Student: The target is a Nudix hydrolase from Mesangiospermae.

Target sequence: MKRDSYKDHSFGEFCAEVLVVQEKTGRFKGQGIWKFPTGVVNEGEYIHDGSVREVKEETGVDTEFVQVLAFRQTHKAFFEKSDLFFVCMMKPLSLEINAQESEIEAAQWMPWEEYNKQPFVQNHELLRYMTDICSAKTNGHYEGFTPLPVSAPDLQGNLYFNNRDLSSRQ

Starting binder sequence: NDFFNENGKFVLVMVWLVNLDEESDDEDFRRFRRRLRRRGPRGRRRMLRRLAEYLFEPMMDGDPDLDELRRL

Computed backbone of the complex, before any changes:
């Protein structure tokens, strides 16, 4: 596709870049693999707050939460319990990377196409789905779930929903 | 777009939500919870960091290692 390659040749200043890290521990350390920041949401912490915190803790980058793009449920990976795994999109509010030295071996802003071409990404079905979803979001063809504080009597909470399509009905 | 900054950069993050505070009859989980709660803030961060690494590994390999989880 001749037209699709123009982003790779013509537009260095508009090539989308994503924040990636290499961890000092775990099975994938030392393999040259670049991955997104990753963490566990704390007890009593909303998904969007945990997302902002993990990025800040690992990389020093300040972010504003945008949306949950997708989530996946699994069972019995954590003892007999279930877990939810969220892929979230954020807008950077700062650019300087100050990687957390005890956990992070390296961090950088990487061209999105370079991330996608990694064998690690290409060889794992879940990561391919995640990159397709993220690409669709960047092209305006996908909308995730935006948090809205919505509380029940005596119970605070957040509703994560497709605000774009709902708002357009007004 | 509402997620790019002026330099064309965006951030993705992967987070797990697991129920760490729920009571359970699972002895291995209760032991994990006790270890987690006895640690100071830095120790808890390290333990949860390793938990995130543990949960990520089977997404790629497809085989969770329960003995590894017990050793966290």
């Amino acid at each position: 596709m001749k037209r699709d390659s123009y982003k790779d040749h013509s537009f260095g200043e508009f090539c989308a870049e994503v924040l990636v890290v290499q961890e000092k521990t775990g099975r994938f350390k030392g393999q040259g693999i670049w991955k997104f920041p990753t963490g566990v949401v704390n007890e009593g912490e909303y998904i969007h707050d945990g997302s902002v915190r993990e990025v800040k803790e690992e990389t020093g980058v300040d972010t504003e939460f945008v949306q949950v793009l997708a989530f996946r449920q699994t069972h019995k990976a954590f003892f007999e319990k279930s877990d939810l795994f969220f892929v979230c999109m954020m807008k950077p509010l700062s650019l300087e990377i100050n990687a957390q030295e005890s956990e992070i071996e390296a961090a950088q802003w990487m061209p999105w196409e370079e991330y996608n071409k990694q064998p690690f990404v290409q060889n794992h079905e879940l990561l391919r789905y995640m990159t397709d979803i993220c690409s669709a979001k960047t092209n305006g063809h996908y909308e995730g779930f935006t948090p809205l504080p919505v509380s029940a009597p005596d119970l605070q909470g957040n509703l994560y929903f497709n605000n774009r399509d709902l708002s357009s009905r007004q | 777009n509402d997620f790019f900054n002026e330099n064309g950069k965006f951030v993705l993050v992967m987070v797990w939500l697991v129920n760490l505070d729920e009571e359970s009859d699972d002895e291995d989980f209760r032991r994990f919870r006790r270890r987690l709660r006895r640690r100071g803030p830095r120790g808890r961060r390290r333990m949860l960091r390793r938990l995130a690494e543990y949960l990520f590994e089977p997404m790629m390999d497809g085989d969770p290692d329960l003995d590894e989880l017990r050793r966290l």

All structures and binding effects here are computed predictions, not measurements.

What happens with leucine in place of the binder's Met60?

Tutor: Computed binding goes up, and this mutant becomes the parent sequence. Leucine, in the binder's second helix, meets the same target residues as methionine, Phe28, Phe120, His124 and Leu127, though a backbone hydrogen bond to His124 disappears. A less flexible side chain may suit this largely hydrophobic patch.

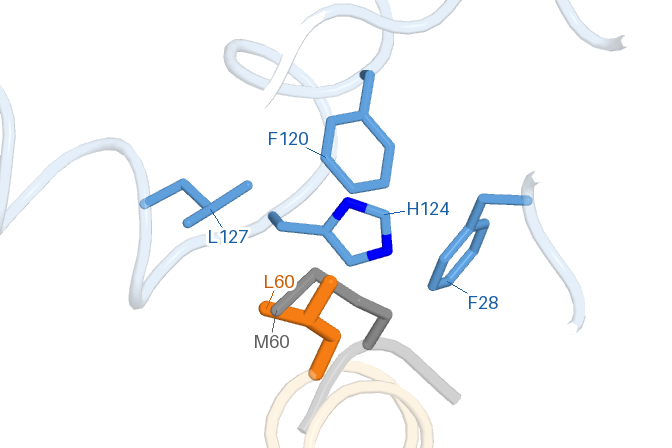
Leucine in place of Met60 near target Phe28, Phe120, His124 and Leu127, with the old side chain gray, the new orange and target residues blue. The close-ups each come from a single predicted structure, whose polar contacts are dashed; a bond that most other predictions lack is treated as absent in the text.

Student: And phenylalanine in place of that Leu60?

Tutor: It is predicted to bind worse, so leucine stays. The ring has the same target neighbors, so the contact partners don't explain the drop; perhaps its bulk fits less comfortably.

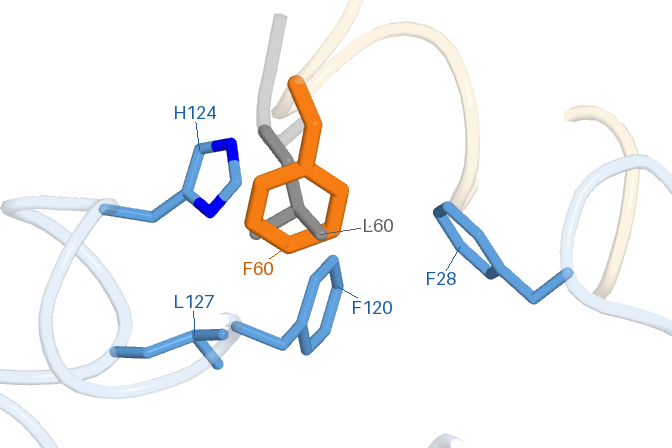
Phenylalanine in place of Leu60, near target Phe28, Phe120, His124 and Leu127.

Student: What about arginine in place of Lys9, proline in place of Glu53 and glutamine in place of Leu69?

Tutor: This mutant scores far below the parent sequence. Proline loses Glu53's hydrogen bond to target Thr25 and may distort the second helix. Glutamine gains hydrogen bonds to the target backbone but puts a polar group against target Phe78 and Phe79. Either could be costly, but neither is tested alone.

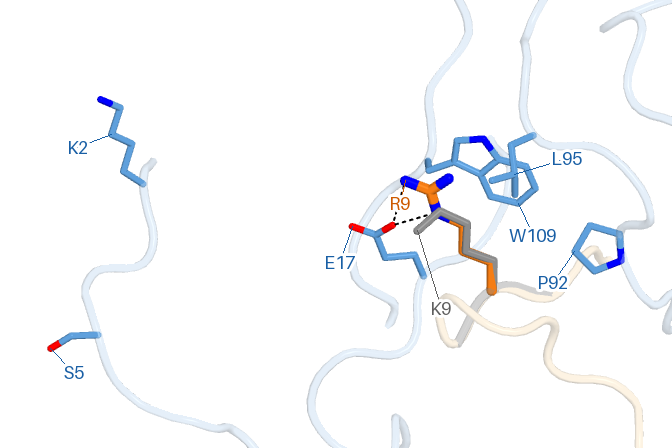
Arginine in place of Lys9, near target Glu17, Leu95 and Trp109.

Student: Suppose arginine in place of Lys9 comes with proline in place of Asn19.

Tutor: The pair is predicted to strengthen binding, and both carry forward. In the binder's strand, arginine keeps the salt bridge to target Glu17 but leaves target Leu95. In the following loop, proline rests against target Phe78 and Lys81, which asparagine only grazes. It may steady that loop, although the credit can't be divided.

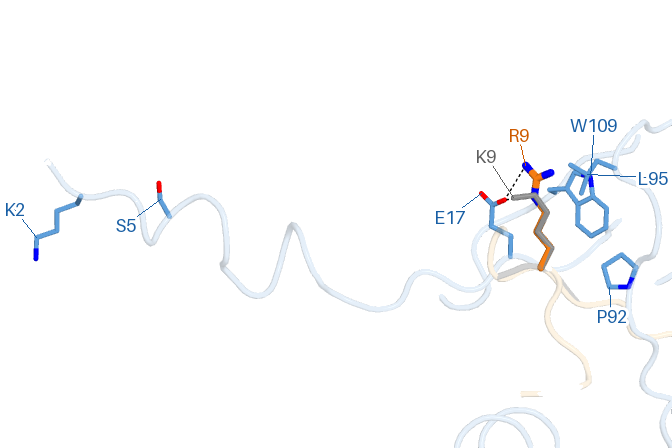
Arginine in place of Lys9, beside target Glu17, Leu95 and Trp109.

Student: How does alanine in place of Val13 fare?

Tutor: Computed binding hardly moves, and valine stays. Alanine gives up packing against target Pro37, Val55, Cys88 and Met90, yet keeps the backbone hydrogen bond to Cys88. Strand pairing may matter more here than side-chain size.

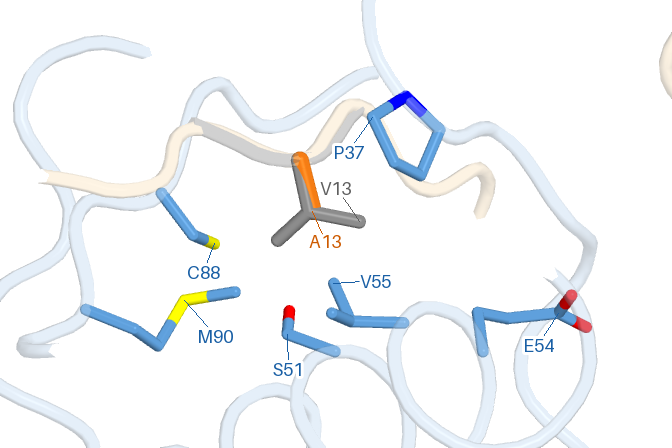
Alanine in place of Val13, near target Pro37, Ser51, Val55, Cys88 and Met90.

Student: And tyrosine in place of Phe56?

Tutor: It scores level with the parent sequence and isn't kept. The ring still lies against target Phe28, Lys35 and Phe120 and now reaches Thr38, so the hydroxyl seems tolerated without adding much.

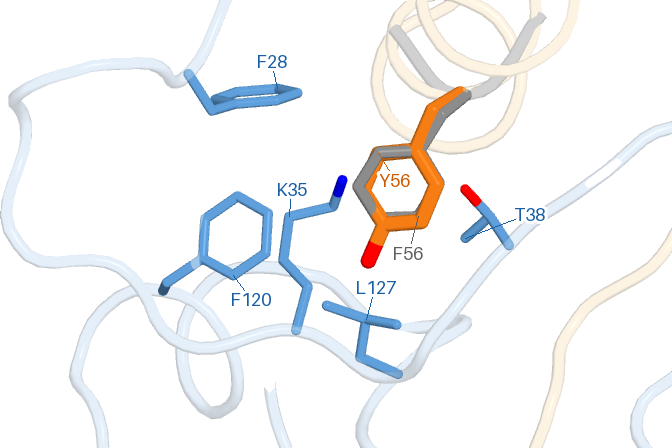
Tyrosine in place of Phe56, near target Phe28, Lys35, Thr38 and Phe120.

Student: What does aspartate in place of Glu53 do?

Tutor: Predicted binding is about the same, so glutamate remains. The shorter acid preserves the hydrogen bond to target Thr25. It escapes the like charge of target Glu103 but still sits near target Glu23.

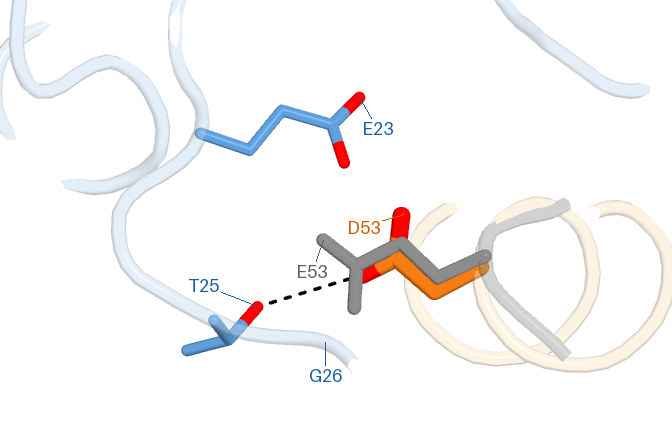
Aspartate in place of Glu53, near target Glu23, Thr25 and Gly26.

Student: What about methionine in place of Phe4, alanine in place of Val13 and isoleucine in place of Leu20?

Tutor: The combination is computed to be neutral and isn't adopted. Methionine keeps target Ala16 but loses Thr138, alanine retains only its backbone pairing, and isoleucine trades target Val40 for Phe78.

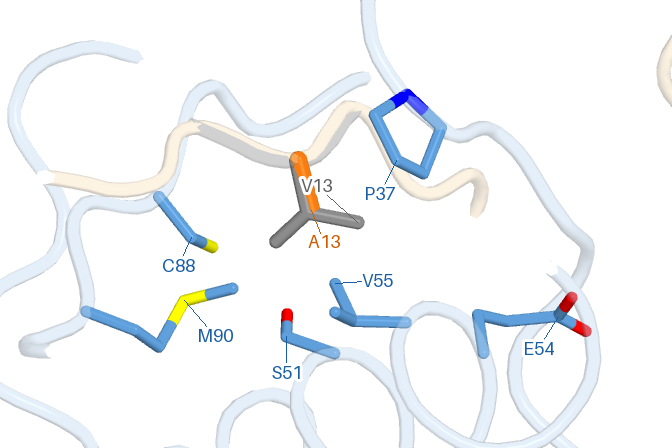
Alanine in place of Val13, beside target Ser51, Cys88 and Met90.

Student: And histidine in place of Asn1, with tyrosine in place of Phe29?

Tutor: Computed binding holds steady, leaving the parent sequence alone. Neither residue at position 1 has a lasting target partner. In the first helix, tyrosine meets target Phe78, Phe79 and Lys81 just as phenylalanine does.

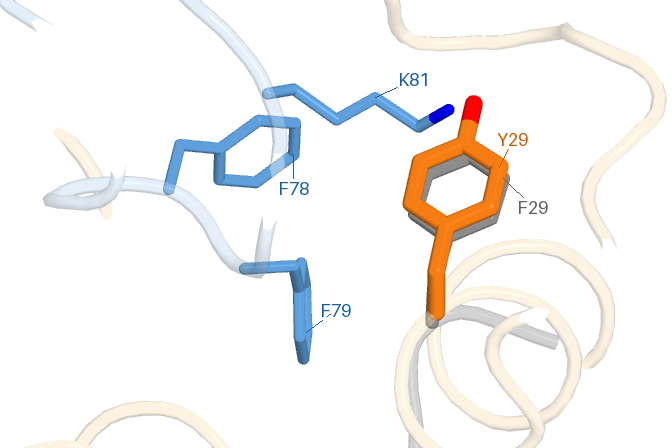
Tyrosine in place of Phe29, near target Phe78, Phe79 and Lys81.

Student: What follows from alanine in place of both Val11 and Val13, plus glutamine in place of Met14?

Tutor: The mutant is predicted to bind about equally well, and isn't kept. Position 11 loses its packing, including target Leu19, Val55 and Trp109, position 13 loses some, and glutamine lets go of target Met130. Their backbone hydrogen bonds all survive, which may be why the strand tolerates this.

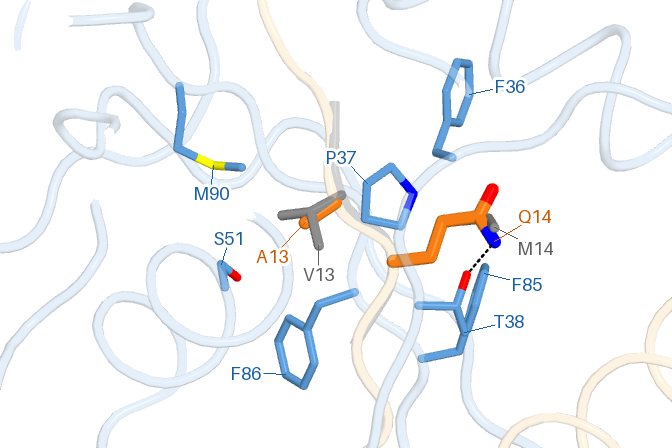
Glutamine in place of Met14 and alanine in place of Val13, near target Phe36, Thr38, Ser51 and Phe85.

Student: How about methionine in place of Phe4 with glutamine in place of Met14?

Tutor: Computed binding is essentially unchanged, and neither carries forward. Methionine covers target Ala16 and Thr138 as the ring does. Glutamine loses target Met130 but stays against Phe36 and Phe85, adding a backbone hydrogen bond with target Thr38.

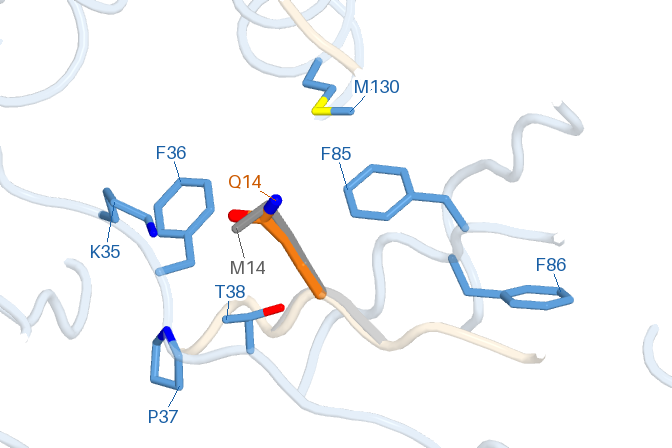
Glutamine in place of Met14, near target Phe36, Thr38, Phe85 and Met130.

Student: And lysine in place of Phe4, glutamate in place of Asp21 and leucine in place of Phe29?

Tutor: Together they are predicted to weaken binding and are dropped. Lysine only brushes target Ala16 and loses Thr138, while glutamate and leucine keep their predecessors' partners. Lost hydrophobic packing at position 4 is a plausible cause, but removing the ring at 29 could also matter.

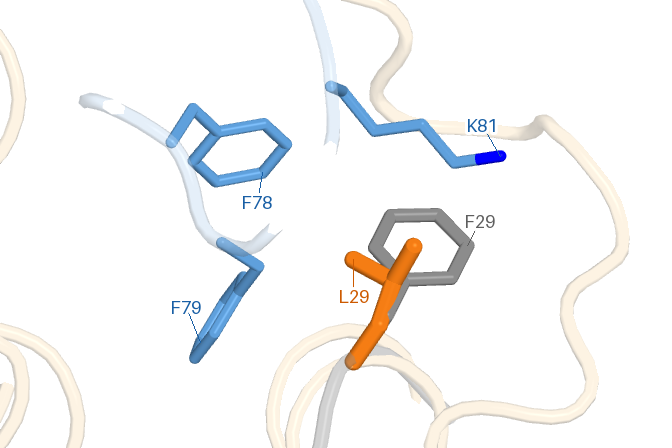
Leucine in place of Phe29, near target Phe78, Phe79 and Lys81.

Student: What about tyrosine in place of Phe10 and asparagine in place of Met59?

Tutor: Computed binding goes down, so the parent sequence stands. Tyrosine loses target Cys134 and a backbone hydrogen bond to target Leu19. Asparagine exchanges methionine's packing against target Phe85 and Leu126 for hydrogen bonds to target Arg72, which may be poor compensation.

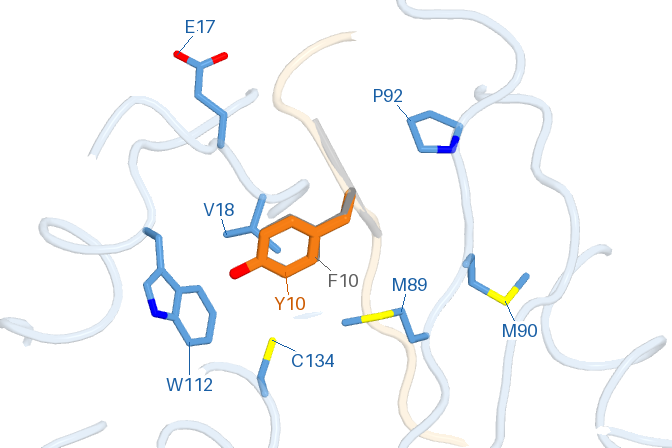
Tyrosine in place of Phe10, near target Val18, Met89, Trp112 and Cys134.

Student: Suppose we have methionine in place of Phe4, alanine in place of Val13 and valine in place of Pro58.

Tutor: This mutant scores above the parent sequence and replaces it. The contacts offer little explanation: methionine keeps target Ala16 and Thr138, alanine sheds its packing, and valine only skims target Ala77. Since the first two also appear in neutral mutants, removing proline from the second helix may be what helps, though that substitution is never isolated.

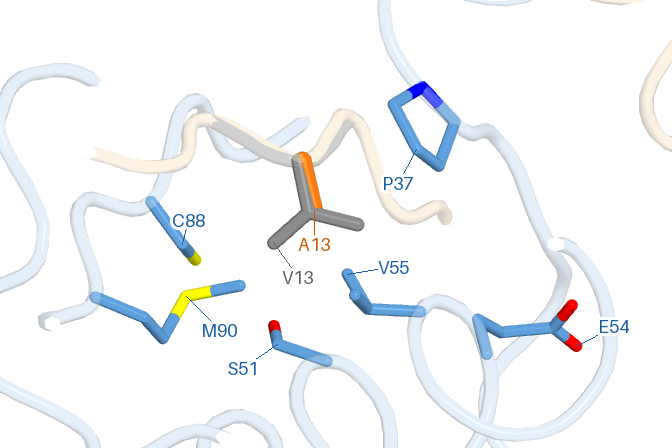
Alanine in place of Val13, with target Pro37, Ser51 and Cys88.

Student: And tyrosine in place of Phe10 with lysine in place of Arg50?

Tutor: Predicted binding stays about level, and neither is kept. Tyrosine loses contacts including target Trp112 and Cys134, while lysine gives up arginine's hydrogen bond to target Thr25 and salt bridge to target Glu103. That tolerance of tyrosine hints that asparagine at 59 is behind the earlier drop.

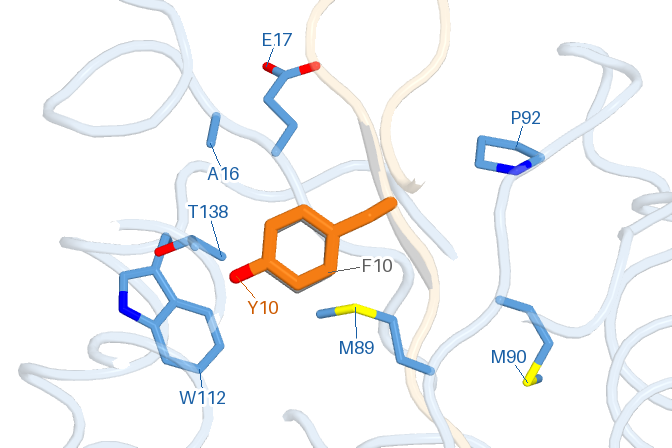
Tyrosine in place of Phe10, near target Glu17, Met89, Trp112 and Thr138.

Student: What about lysine in place of Arg9, isoleucine in place of Leu17 and glycine in place of Asp61?

Tutor: The set is computed to make little difference, so the parent sequence remains. Lysine regains target Leu95, and isoleucine shifts its packing from target Leu84 to Ile47 and Phe86. Glycine loses a hydrogen bond to target His124, so gains and losses may cancel.

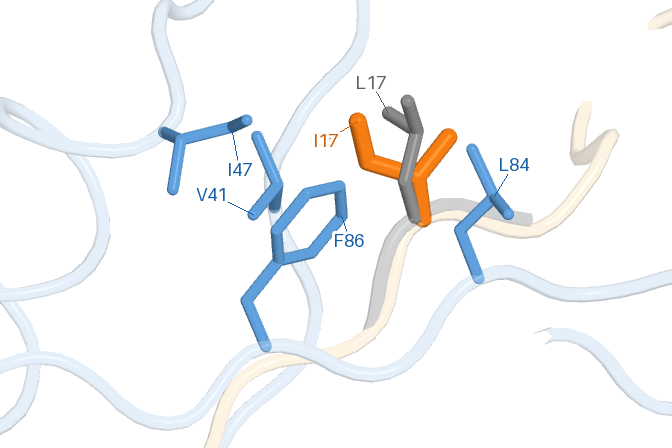
Isoleucine in place of Leu17, near target Val41, Ile47, Leu84 and Phe86.

Student: And threonine in place of Ala52?

Tutor: It scores on a par with the parent sequence, so alanine stays. Threonine keeps target Gly39 and adds Thr38, suggesting room for a slightly larger side chain but little reward.

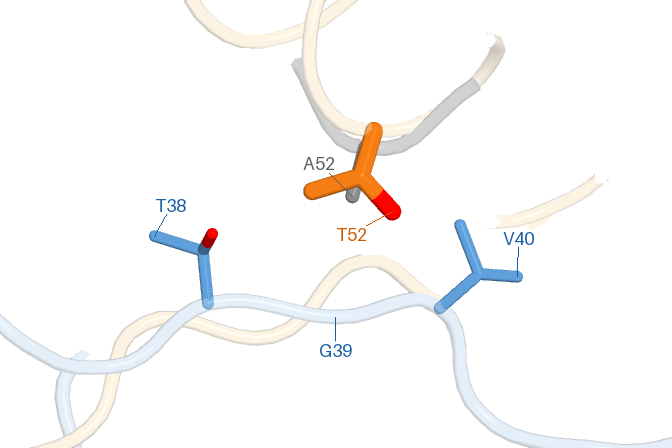
Threonine in place of Ala52, near target Thr38, Gly39 and Val40.

Student: Which design comes out best overall?

Tutor: The binder carrying Met4, Arg9, Ala13, Pro19, Val58 and Leu60. It is predicted to bind far better than the starting design, with a confidently modelled interface.

Final sequence: NDFMNENGRFVLAMVWLVPLDEESDDEDFRRFRRRLRRRGPRGRRRMLRRLAEYLFEVMLDGDPDLDELRRL

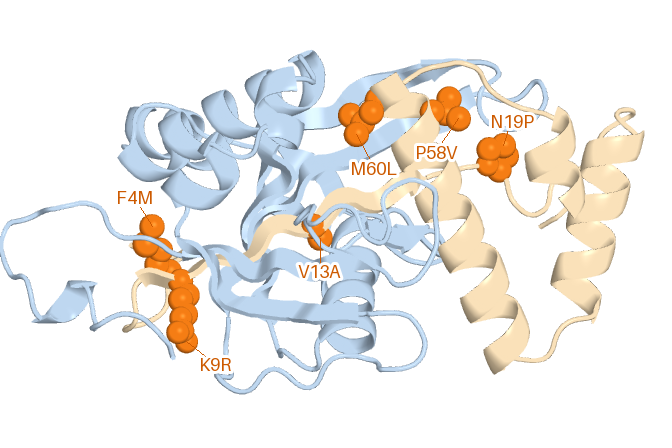
The final complex, with the target pale blue, the binder pale orange and side chains that differ from the start as orange spheres.

Student: So what does this target want from a binder?

Tutor: The predictions favor a strand, binder residues 8 to 17, whose backbone pairs with target residues including Glu17, Gly39, Cys88 and Met90. It carries a positive charge at 9 for target Glu17, an aromatic ring at 10, and hydrophobic Leu12 and Trp16, while 11, 13 and 14 tolerate less packing. Just before it, position 4 accepts phenylalanine or methionine.

They also favor hydrophobic cover for target Phe78 and Phe79, supplied by binder Pro19, Phe29, Phe32 and Leu69. Along the second helix, the best design has an aromatic residue at 56 and leucine at 60 for target Phe28 and Phe120, with methionine at 59 for target Phe85 and Leu126.

Phenylalanine at 60 is computed to be unfavorable. Proline within that helix and polar or charged side chains at 4, 59 and 69 also look worth avoiding, although that evidence comes only from combined substitutions.